The target is Dmd, a small protein, and the binder is an antibody Fv. The site on Dmd combines one face of a helix with nearby strands and loops, and it is rich in aromatic and aliphatic side chains.

The target sequence: MKTKKEIKEQRKELKDSATSVSLVKKGDKRIASPSRICSLCGQQLSGMNYTKGKALSKVNHFHLQYSKYIYFDICADINNCYKNLRKRGEMD

The starting antibody: VH: QVQLVQSGAEVKKPGASVKVSCKASGYTFILRIINWMRQAPGQGLEWMGWIVPLTGSPTYADKFQGRVTFTLDTSISTAYMELSRLRSDDTAVYYCARSDYRFPLADYWGQGTLVTVSS VL: DVVMTQSPLSLPVTLGQPASISCRSSQSLVNSNGKNMLHWYLQKPGQSPQLLIYLASNRFSGVPDRFSGSGSGTDFTLKISRVEAEDVGVYYCMQAEEPPFTFGQGTKLEIK

Structure prediction before any mutation:
């Protein structure tokens, strides 16, 4: 069972160790992937806009770049991580 | 205090598969990469690929694509490497090693697992 | 694949004397952030490789200051200012800029 303290510490370590951190707002169409998910809670962060046929951001998130081969996405709002982990039975 | 402990030596026949385990301790497992390398007897080191425990995403060197599979059990901080359709030139010591996300560097290594493939 | 060429491949050294090992890559190892993606490892007899120098010139934790790394781009050098008996083994450079990540052939350092 994961704790709020554990998730908070993991988010801090991921952000602090990233080479760059970019805030991607909901509705942003400049993303290449409709399949972004939060690495900590599994939240779907992007999707396909059928009307426009392009990927767009569905949830505010941070894009964390470490190298040209390693990057992760996490929810911008930590409370979204808590909510999703509780829904999955992974947090109290 | 960072430690990677690998499973013991194995002897296999050509055509078989082998699965080597790598149990990590002394750090938060999901916050570092696991590399796999091998070293044939009397030879240099060869990178086989890596797996990102945070996402479960593996990357394989082209040479091993289709024969190697990297997996994880994050509940016990363990990574696995499975190599199939073994042949005699797969005889080597297999290593796991930890890497930072920002650059591949293999800072701490397991003790190695000798896999011998002979008929 | 990036080819890493070490020289010499065999390096007999008298105790207390300096040693120098060269590593050359077939392409630049400078990443988009200006870092040289080149690491040095020592494999002592019967042991796993251990990290000595990362990003061309940074000593890893616990590595004696008699080890130093230098170079940039395609040409890199590892130096040992005064060789000790515990320095015996095979030295490898590794490039970490372009997958598959590749190692030099190794330089076997021996006390003569």
């Amino acid at each position: 069972m994961k704790t709020k303290k554990e998730i908070k510490e993991q988010r801090k370590e991921l952000k602090d160790s990233a080479t760059s951190v970019s805030l991607v707002k909901k509705g942003d169409k400049r993303i290449a992937s409709p399949s972004r998910i939060c690495s900590l809670c599994g939240q779907q962060l992007s999707g396909m806009n059928y009307t426009k046929g392009k990927a767009l951001s569905k949830v505010n998130h941070f894009h964390l770049q470490y190298s040209k081969y390693i990057y992760f996405d996490i929810c911008a709002d930590i409370n979204n991580c808590y909510k999703n982990l509780r829904k999955r039975g992974e947090m109290d | 205090q960072v430690q990677l402990v690998q499973s013991g030596a194995e002897v296999k026949k050509p055509g078989a598969s082998v699965k080597v385990s790598c149990k990590a301790s002394g750090y938060t497992f999901i916050l570092r990469i696991i590399n796999w390398m091998r070293q044939a007897p009397g030879q240099g080191l060869e990178w086989m690929g890596w797996i990102v425990p945070l996402t479960g995403s593996p990357t394989y060197a082209d040479k091993f694509q289709g024969r190697v599979t990297f997996t994880l059990d994050t509940s016990i901080s363990t990574a696995y490497m499975e190599l199939s359709r073994l042949r005699s030139d797969d005889t080597a010591v297999y290593y796991c090693a930890r890497s930072d996300y920002r650059f591949p560097l293999a800072d701490y290594w397991g003790q190695g697992t000798l896999v011998t493939v002979s008929s | 694949d990036v080819v890493m060429t070490q020289s010499p491949l065999s390096l007999p050294v008298t105790l207390g004397q300096p040693a120098s090992i060269s590593c050359r890559s077939s392409q630049s190892l400078v990443n988009s952030n200006g870092k040289n993606m080149l690491h040095w490892y020592l494999q002592k007899p019967g042991q796993s490789p251990q990290l000595l120098i990362y990003l061309a010139s940074n000593r890893f934790s616990g590595v004696p200051d008699r080890f130093s790394g230098s170079g940039s781009g395609t040409d890199f050098t590892l130096k040992i200012s005064r060789v000790e008996a515990e320095d015996v083994g095979v030295y490898y450079c590794m490039q970490a800029e372009e997958p598959p990540f590749t190692f030099g052939q190794g330089t076997k350092l021996e006390i003569k």

Antibody residues carry HC or LC for heavy or light chain, numbered sequentially along each, and residues without a prefix belong to Dmd. The heavy chain covers a hydrophobic patch around Leu14, Tyr66, Ile70 and Phe72, while the light chain meets a loop bearing Lys68 and Tyr69. Each candidate is made from the current lead, initially the starting antibody, and compared with it. All structures and effects here are model predictions, untested by experiment.

What happens with valine in place of HC Ile30, which rests against Gln10? Predicted affinity is essentially unchanged, and isoleucine stays. The shorter valine only grazes Gln10, suggesting that this contact contributes little.

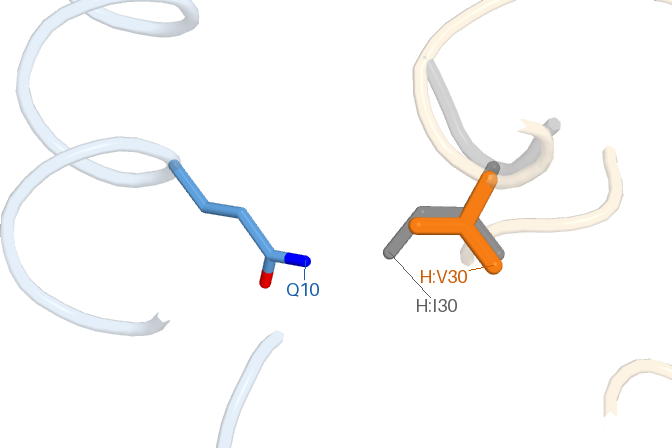
Valine (orange) in place of HC Ile30 (gray), with the target's Gln10 in blue. Dashes in these pictures mark polar contacts in a single prediction; the description keeps to bonds found in a majority of the models.

HC Tyr101, in CDR-H3, nestles among Tyr66, Ile70 and Phe72. How does alanine fare in its place? Predicted affinity falls sharply. No reliable binding arrangement emerges, probably because a methyl group cannot fill the space of an aromatic ring.

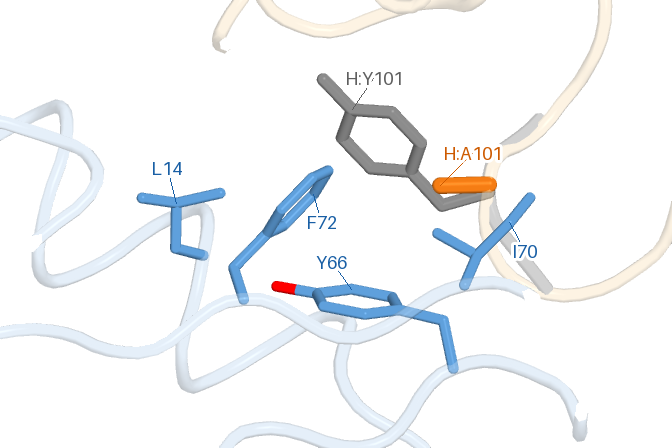
Alanine in place of HC Tyr101, with Leu14, Tyr66, Ile70 and Phe72.

What about asparagine in place of HC Leu31, which lies against Glu13 and Leu14 on the helix? The mutation is predicted to be strongly deleterious, and the antibody's placement becomes uncertain. A polar amide is likely a poor partner for Leu14.

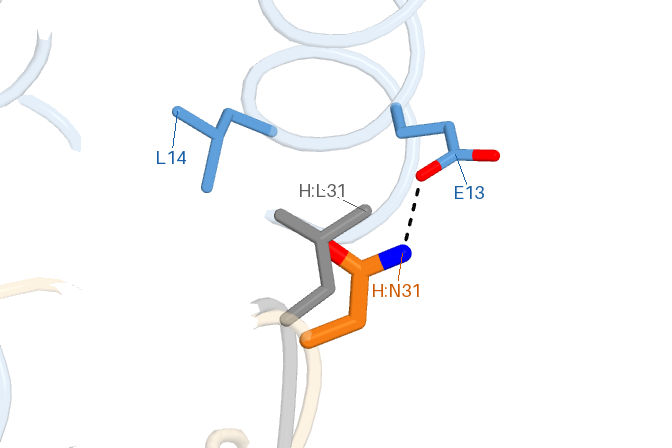
Asparagine in place of HC Leu31, beside Glu13 and Leu14.

HC Arg102 leans on Tyr66. What does tryptophan do in its place? Predicted affinity decreases. The indole meets Ser17 instead, and HC Tyr101 picks up Leu14. A broad, rigid ring may suit this spot less well than a flexible, charged chain.

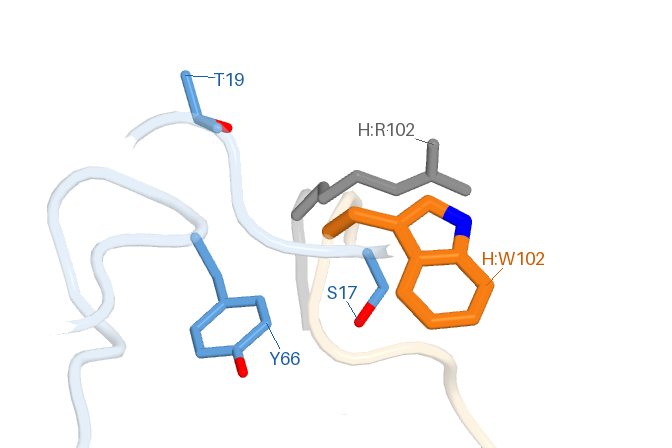
Tryptophan in place of HC Arg102, with Ser17, Thr19 and Tyr66.

How does the complex respond to proline in place of HC Ile33, which contacts Ile70? The predicted effect is negative. Proline hardly reaches Ile70, and HC Arg102 shifts from Tyr66 to Ser17. Lost hydrophobic contact and a constrained backbone could both contribute.

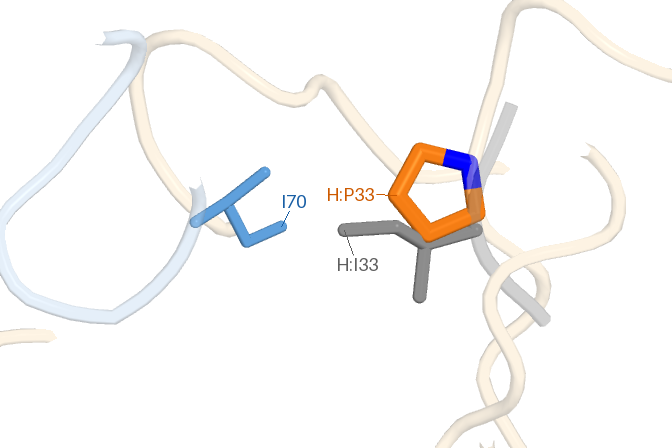
Proline in place of HC Ile33, next to Ile70.

HC Leu54, in CDR-H2, touches Leu14, Ser39 and Phe72. Does isoleucine in its place make a difference? The mutation is predicted to be neutral and is not kept. Isoleucine reaches the same residues, as seems natural for a similarly sized hydrophobe, although HC Val52 loses touch with Phe72.

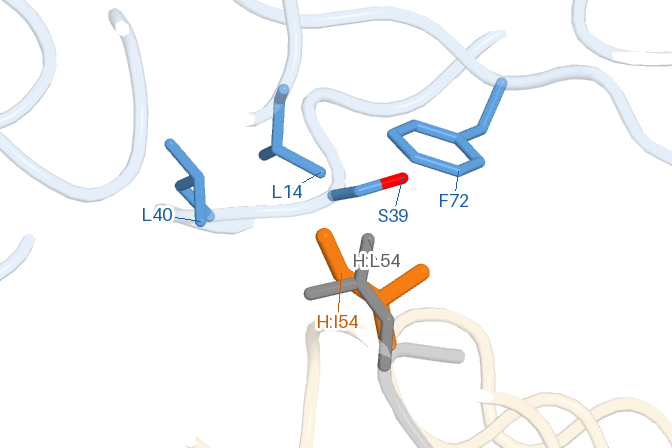
Isoleucine in place of HC Leu54, with Leu14, Ser39, Leu40 and Phe72.

Back at Glu13 and Leu14, what follows from aspartate in place of HC Leu31? Predicted affinity falls steeply, and there is no trustworthy structure to inspect. As with asparagine, losing the hydrophobic side chain is the likely cause, perhaps compounded here by repulsion from Glu13.

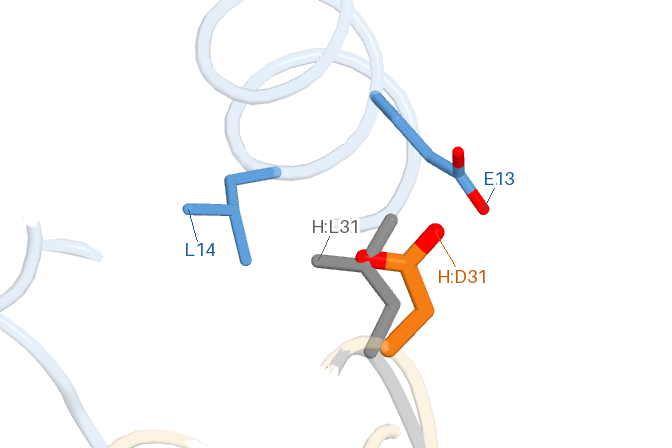
Aspartate in place of HC Leu31, laid onto the earlier design's pose beside Glu13 and Leu14.

And phenylalanine in place of HC Leu54, amid Leu14, Ser39 and Phe72? This is predicted to destabilize the complex. The ring keeps those neighbors and adds Leu40, so lost contacts are not the explanation. Given the isoleucine result, the space may suit a smaller aliphatic group.

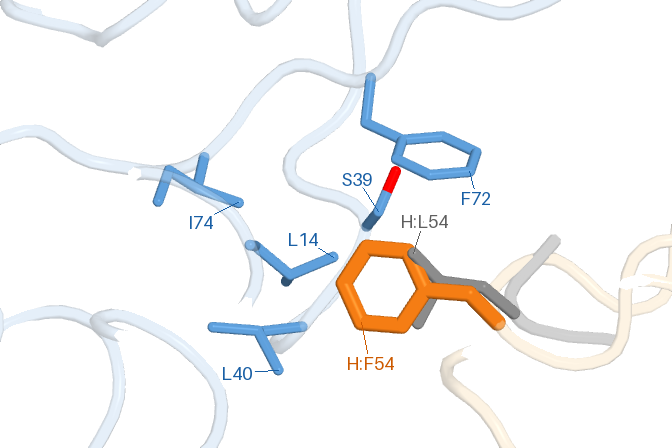
Phenylalanine in place of HC Leu54, with Leu14, Ser39, Leu40, Phe72 and Ile74.

In CDR-L3, LC Pro99 sits against Tyr69. What does leucine do in its place? Predicted affinity rises, and this candidate becomes the current lead. Leucine retains the contact and adds a backbone hydrogen bond to Tyr69, plausibly because it has the amide hydrogen and flexibility that proline lacks. Elsewhere, HC Tyr101 gains a backbone hydrogen bond to Ser67, and HC Arg102 reaches Ser17.

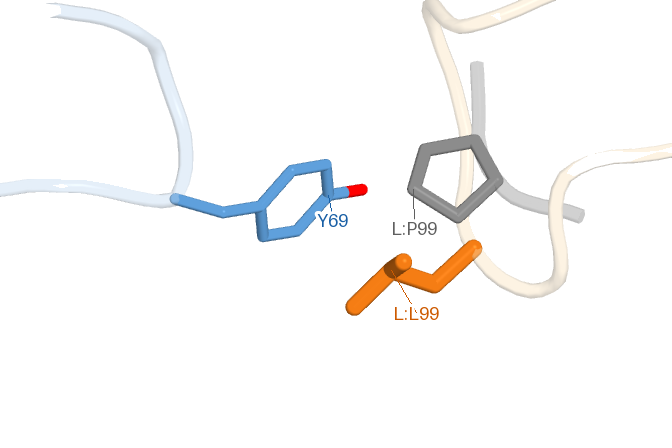
Leucine in place of LC Pro99, beside Tyr69.

In the current lead, LC Glu98 forms a salt bridge with Lys68 and a hydrogen bond to Tyr69. What if methionine takes its place? Predicted affinity holds level, so glutamate stays. Methionine only brushes both residues, but a new backbone hydrogen bond from LC Glu97 to Tyr69 may compensate.

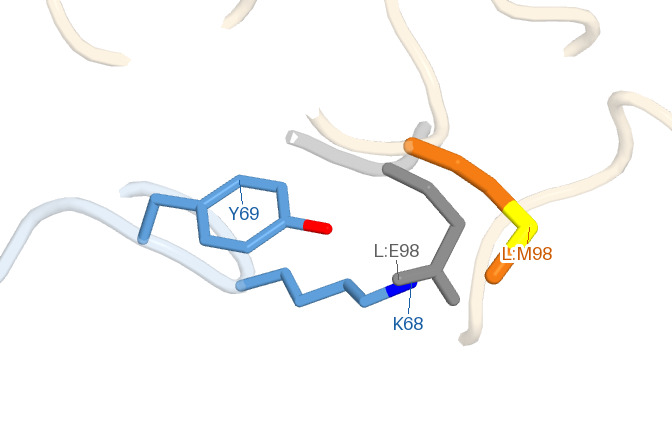
Methionine in place of LC Glu98, with Lys68 and Tyr69.

What comes of phenylalanine in place of HC Tyr101, which contacts Tyr66, Ile70 and Phe72 and bonds through its backbone to Ser67? The mutation is predicted to stabilize the complex and joins the current lead. All those contacts persist. The ring appears to be what matters, and shedding the hydroxyl may make it easier to bury among nonpolar neighbors.

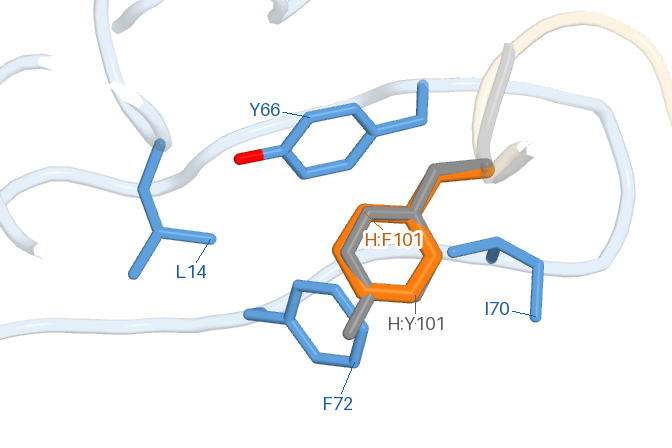
Phenylalanine in place of HC Tyr101, with Leu14, Tyr66, Ile70 and Phe72.

HC Arg102 now hydrogen bonds to the backbone of Ser17 as well as touching Tyr66. How does lysine compare in its place? The predicted effect is neutral, and arginine remains. Lysine preserves the hydrogen bond while trading Tyr66 for Thr19, which suggests that either flexible, positively charged donor can serve.

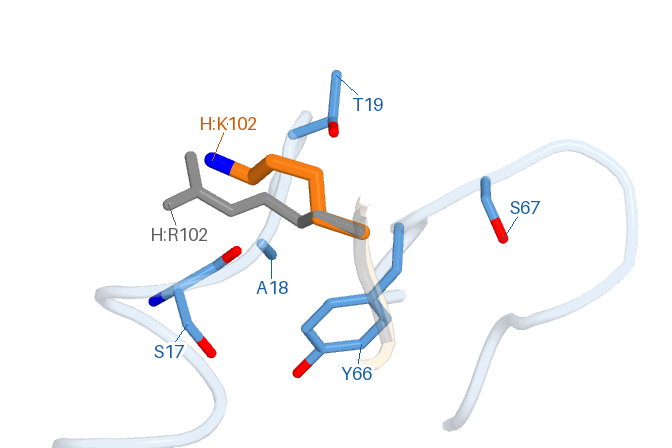
Lysine in place of HC Arg102, with Ser17, Ala18, Thr19, Tyr66 and Ser67.

What about tyrosine in place of LC Glu97, another salt bridge partner of Lys68? Predicted affinity hardly moves, leaving the current lead as it is. Tyrosine makes a backbone hydrogen bond to Lys68, while LC Glu98 loses its bonds to Lys68 and Tyr69, and HC Pro104 parts from Ser67. The salt bridges may be worth little, as is common when water competes for the charges.

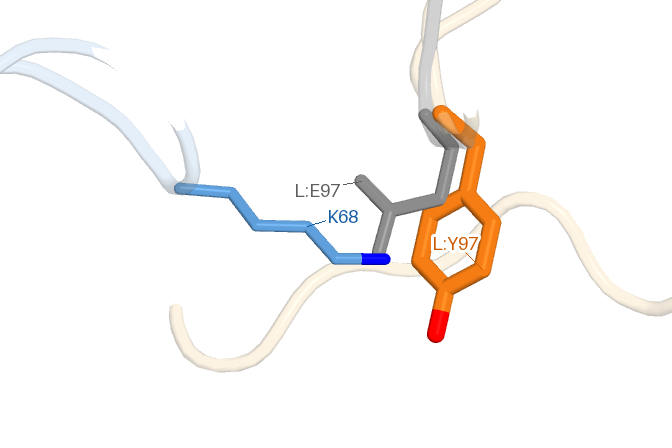
Tyrosine in place of LC Glu97, near Lys68.

HC Pro104 rests on Ser67 in the current lead. What is the effect of leucine in its place? Predicted affinity increases, and the mutation is carried forward. Leucine makes only glancing contact with Ser67 and Ile70, so the contacts do not explain the gain. Removing proline may let CDR-H3 settle more comfortably.

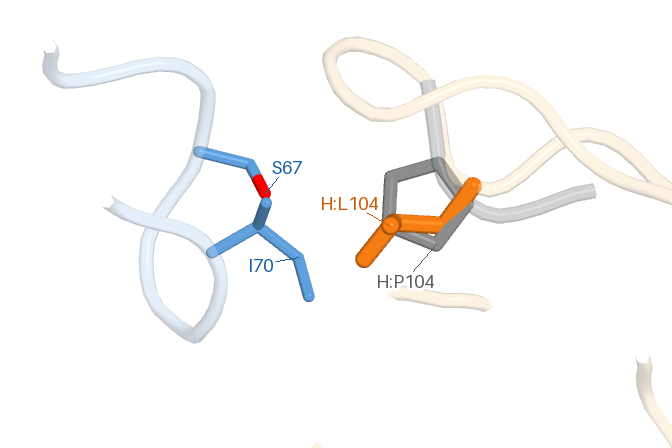
Leucine in place of HC Pro104, with Ser67 and Ile70.

Does anything change with histidine in place of HC Arg32, which just skims Glu13? Predicted affinity stays about the same, and arginine is retained. Histidine finds no consistent partner on Dmd, so this position probably matters little to the interface.

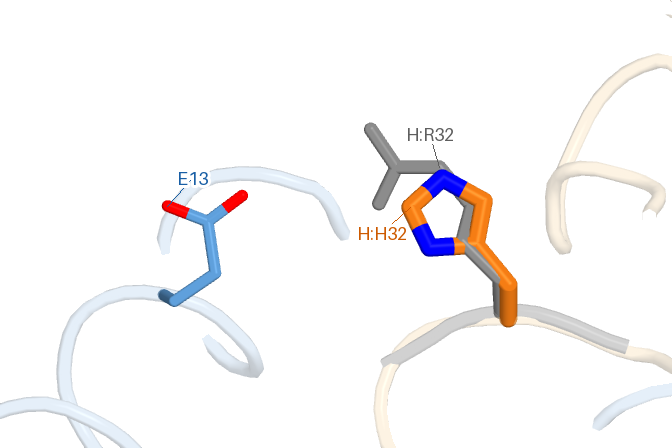
Histidine in place of HC Arg32, near Glu13.

How does phenylalanine fare in place of LC Glu98, with its bonds to Lys68 and Tyr69? The mutation is predicted to be neutral and is set aside. The ring scarcely meets either residue, but LC Glu97 gains backbone hydrogen bonds to both. As with methionine, the neighboring backbone may make up the difference.

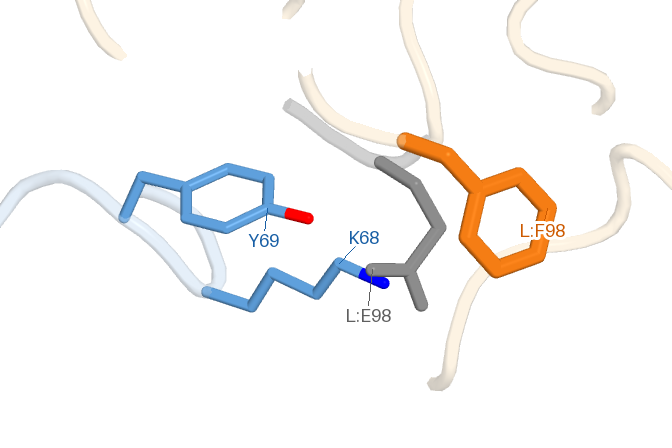
Phenylalanine in place of LC Glu98, with Lys68 and Tyr69.

HC Thr55 lies against Phe72. What happens with leucine in its place? There is no clear change in predicted affinity, and threonine stays. Leucine also contacts Phe72, and its extra bulk apparently finds nothing more to grip.

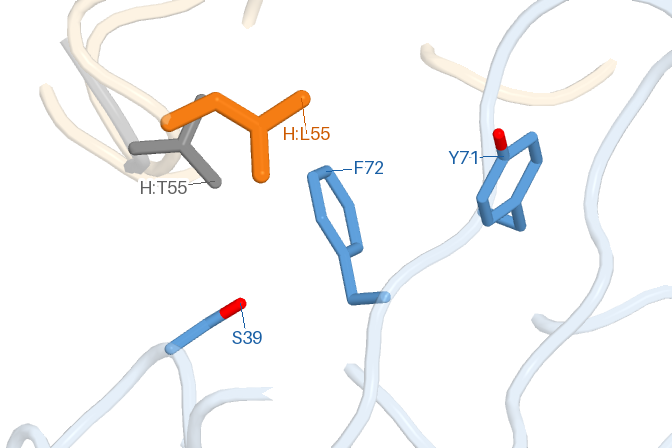
Leucine in place of HC Thr55, with Ser39, Tyr71 and Phe72.

The best candidate overall has leucine in place of LC Pro99, phenylalanine in place of HC Tyr101 and leucine in place of HC Pro104. Its predicted affinity is far higher than the starting antibody's, and its interface is modelled with confidence.

Its sequence: VH: QVQLVQSGAEVKKPGASVKVSCKASGYTFILRIINWMRQAPGQGLEWMGWIVPLTGSPTYADKFQGRVTFTLDTSISTAYMELSRLRSDDTAVYYCARSDFRFLLADYWGQGTLVTVSS VL: DVVMTQSPLSLPVTLGQPASISCRSSQSLVNSNGKNMLHWYLQKPGQSPQLLIYLASNRFSGVPDRFSGSGSGTDFTLKISRVEAEDVGVYYCMQAEELPFTFGQGTKLEIK

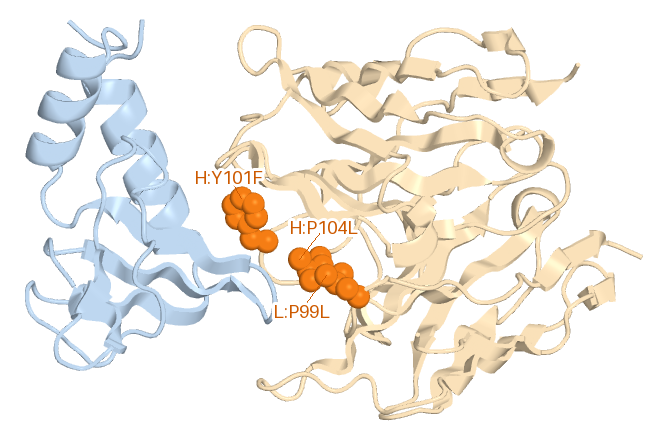
The whole final complex, with Dmd in pale blue, the antibody in pale orange and the side chains that differ from the start as orange spheres.

So what does Dmd want from a binder? The predictions favor well-fitted hydrophobic anchors: an aromatic ring at HC 101, preferably phenylalanine, against Tyr66, Ile70 and Phe72, and leucine at HC 31 against the helix. Around these, they favor isoleucine at HC 33, leucine or isoleucine at HC 54, and arginine or lysine at HC 102 to reach the Ser17 backbone. Leucine is preferred to proline at LC 99, where the backbone bonds to Tyr69, and at HC 104, for less clear reasons. HC Trp50 and HC Val52 also line the interface, though no candidate tests them.

The light chain's salt bridges to Lys68 appear replaceable, and HC 30, HC 32 and HC 55 tolerate the mutations tried without predicted gain. The predictions weigh most heavily against removing the ring at HC 101 or putting a small polar or acidic residue at HC 31. They also disfavor proline at HC 33 and bulky aromatics at HC 54 or HC 102.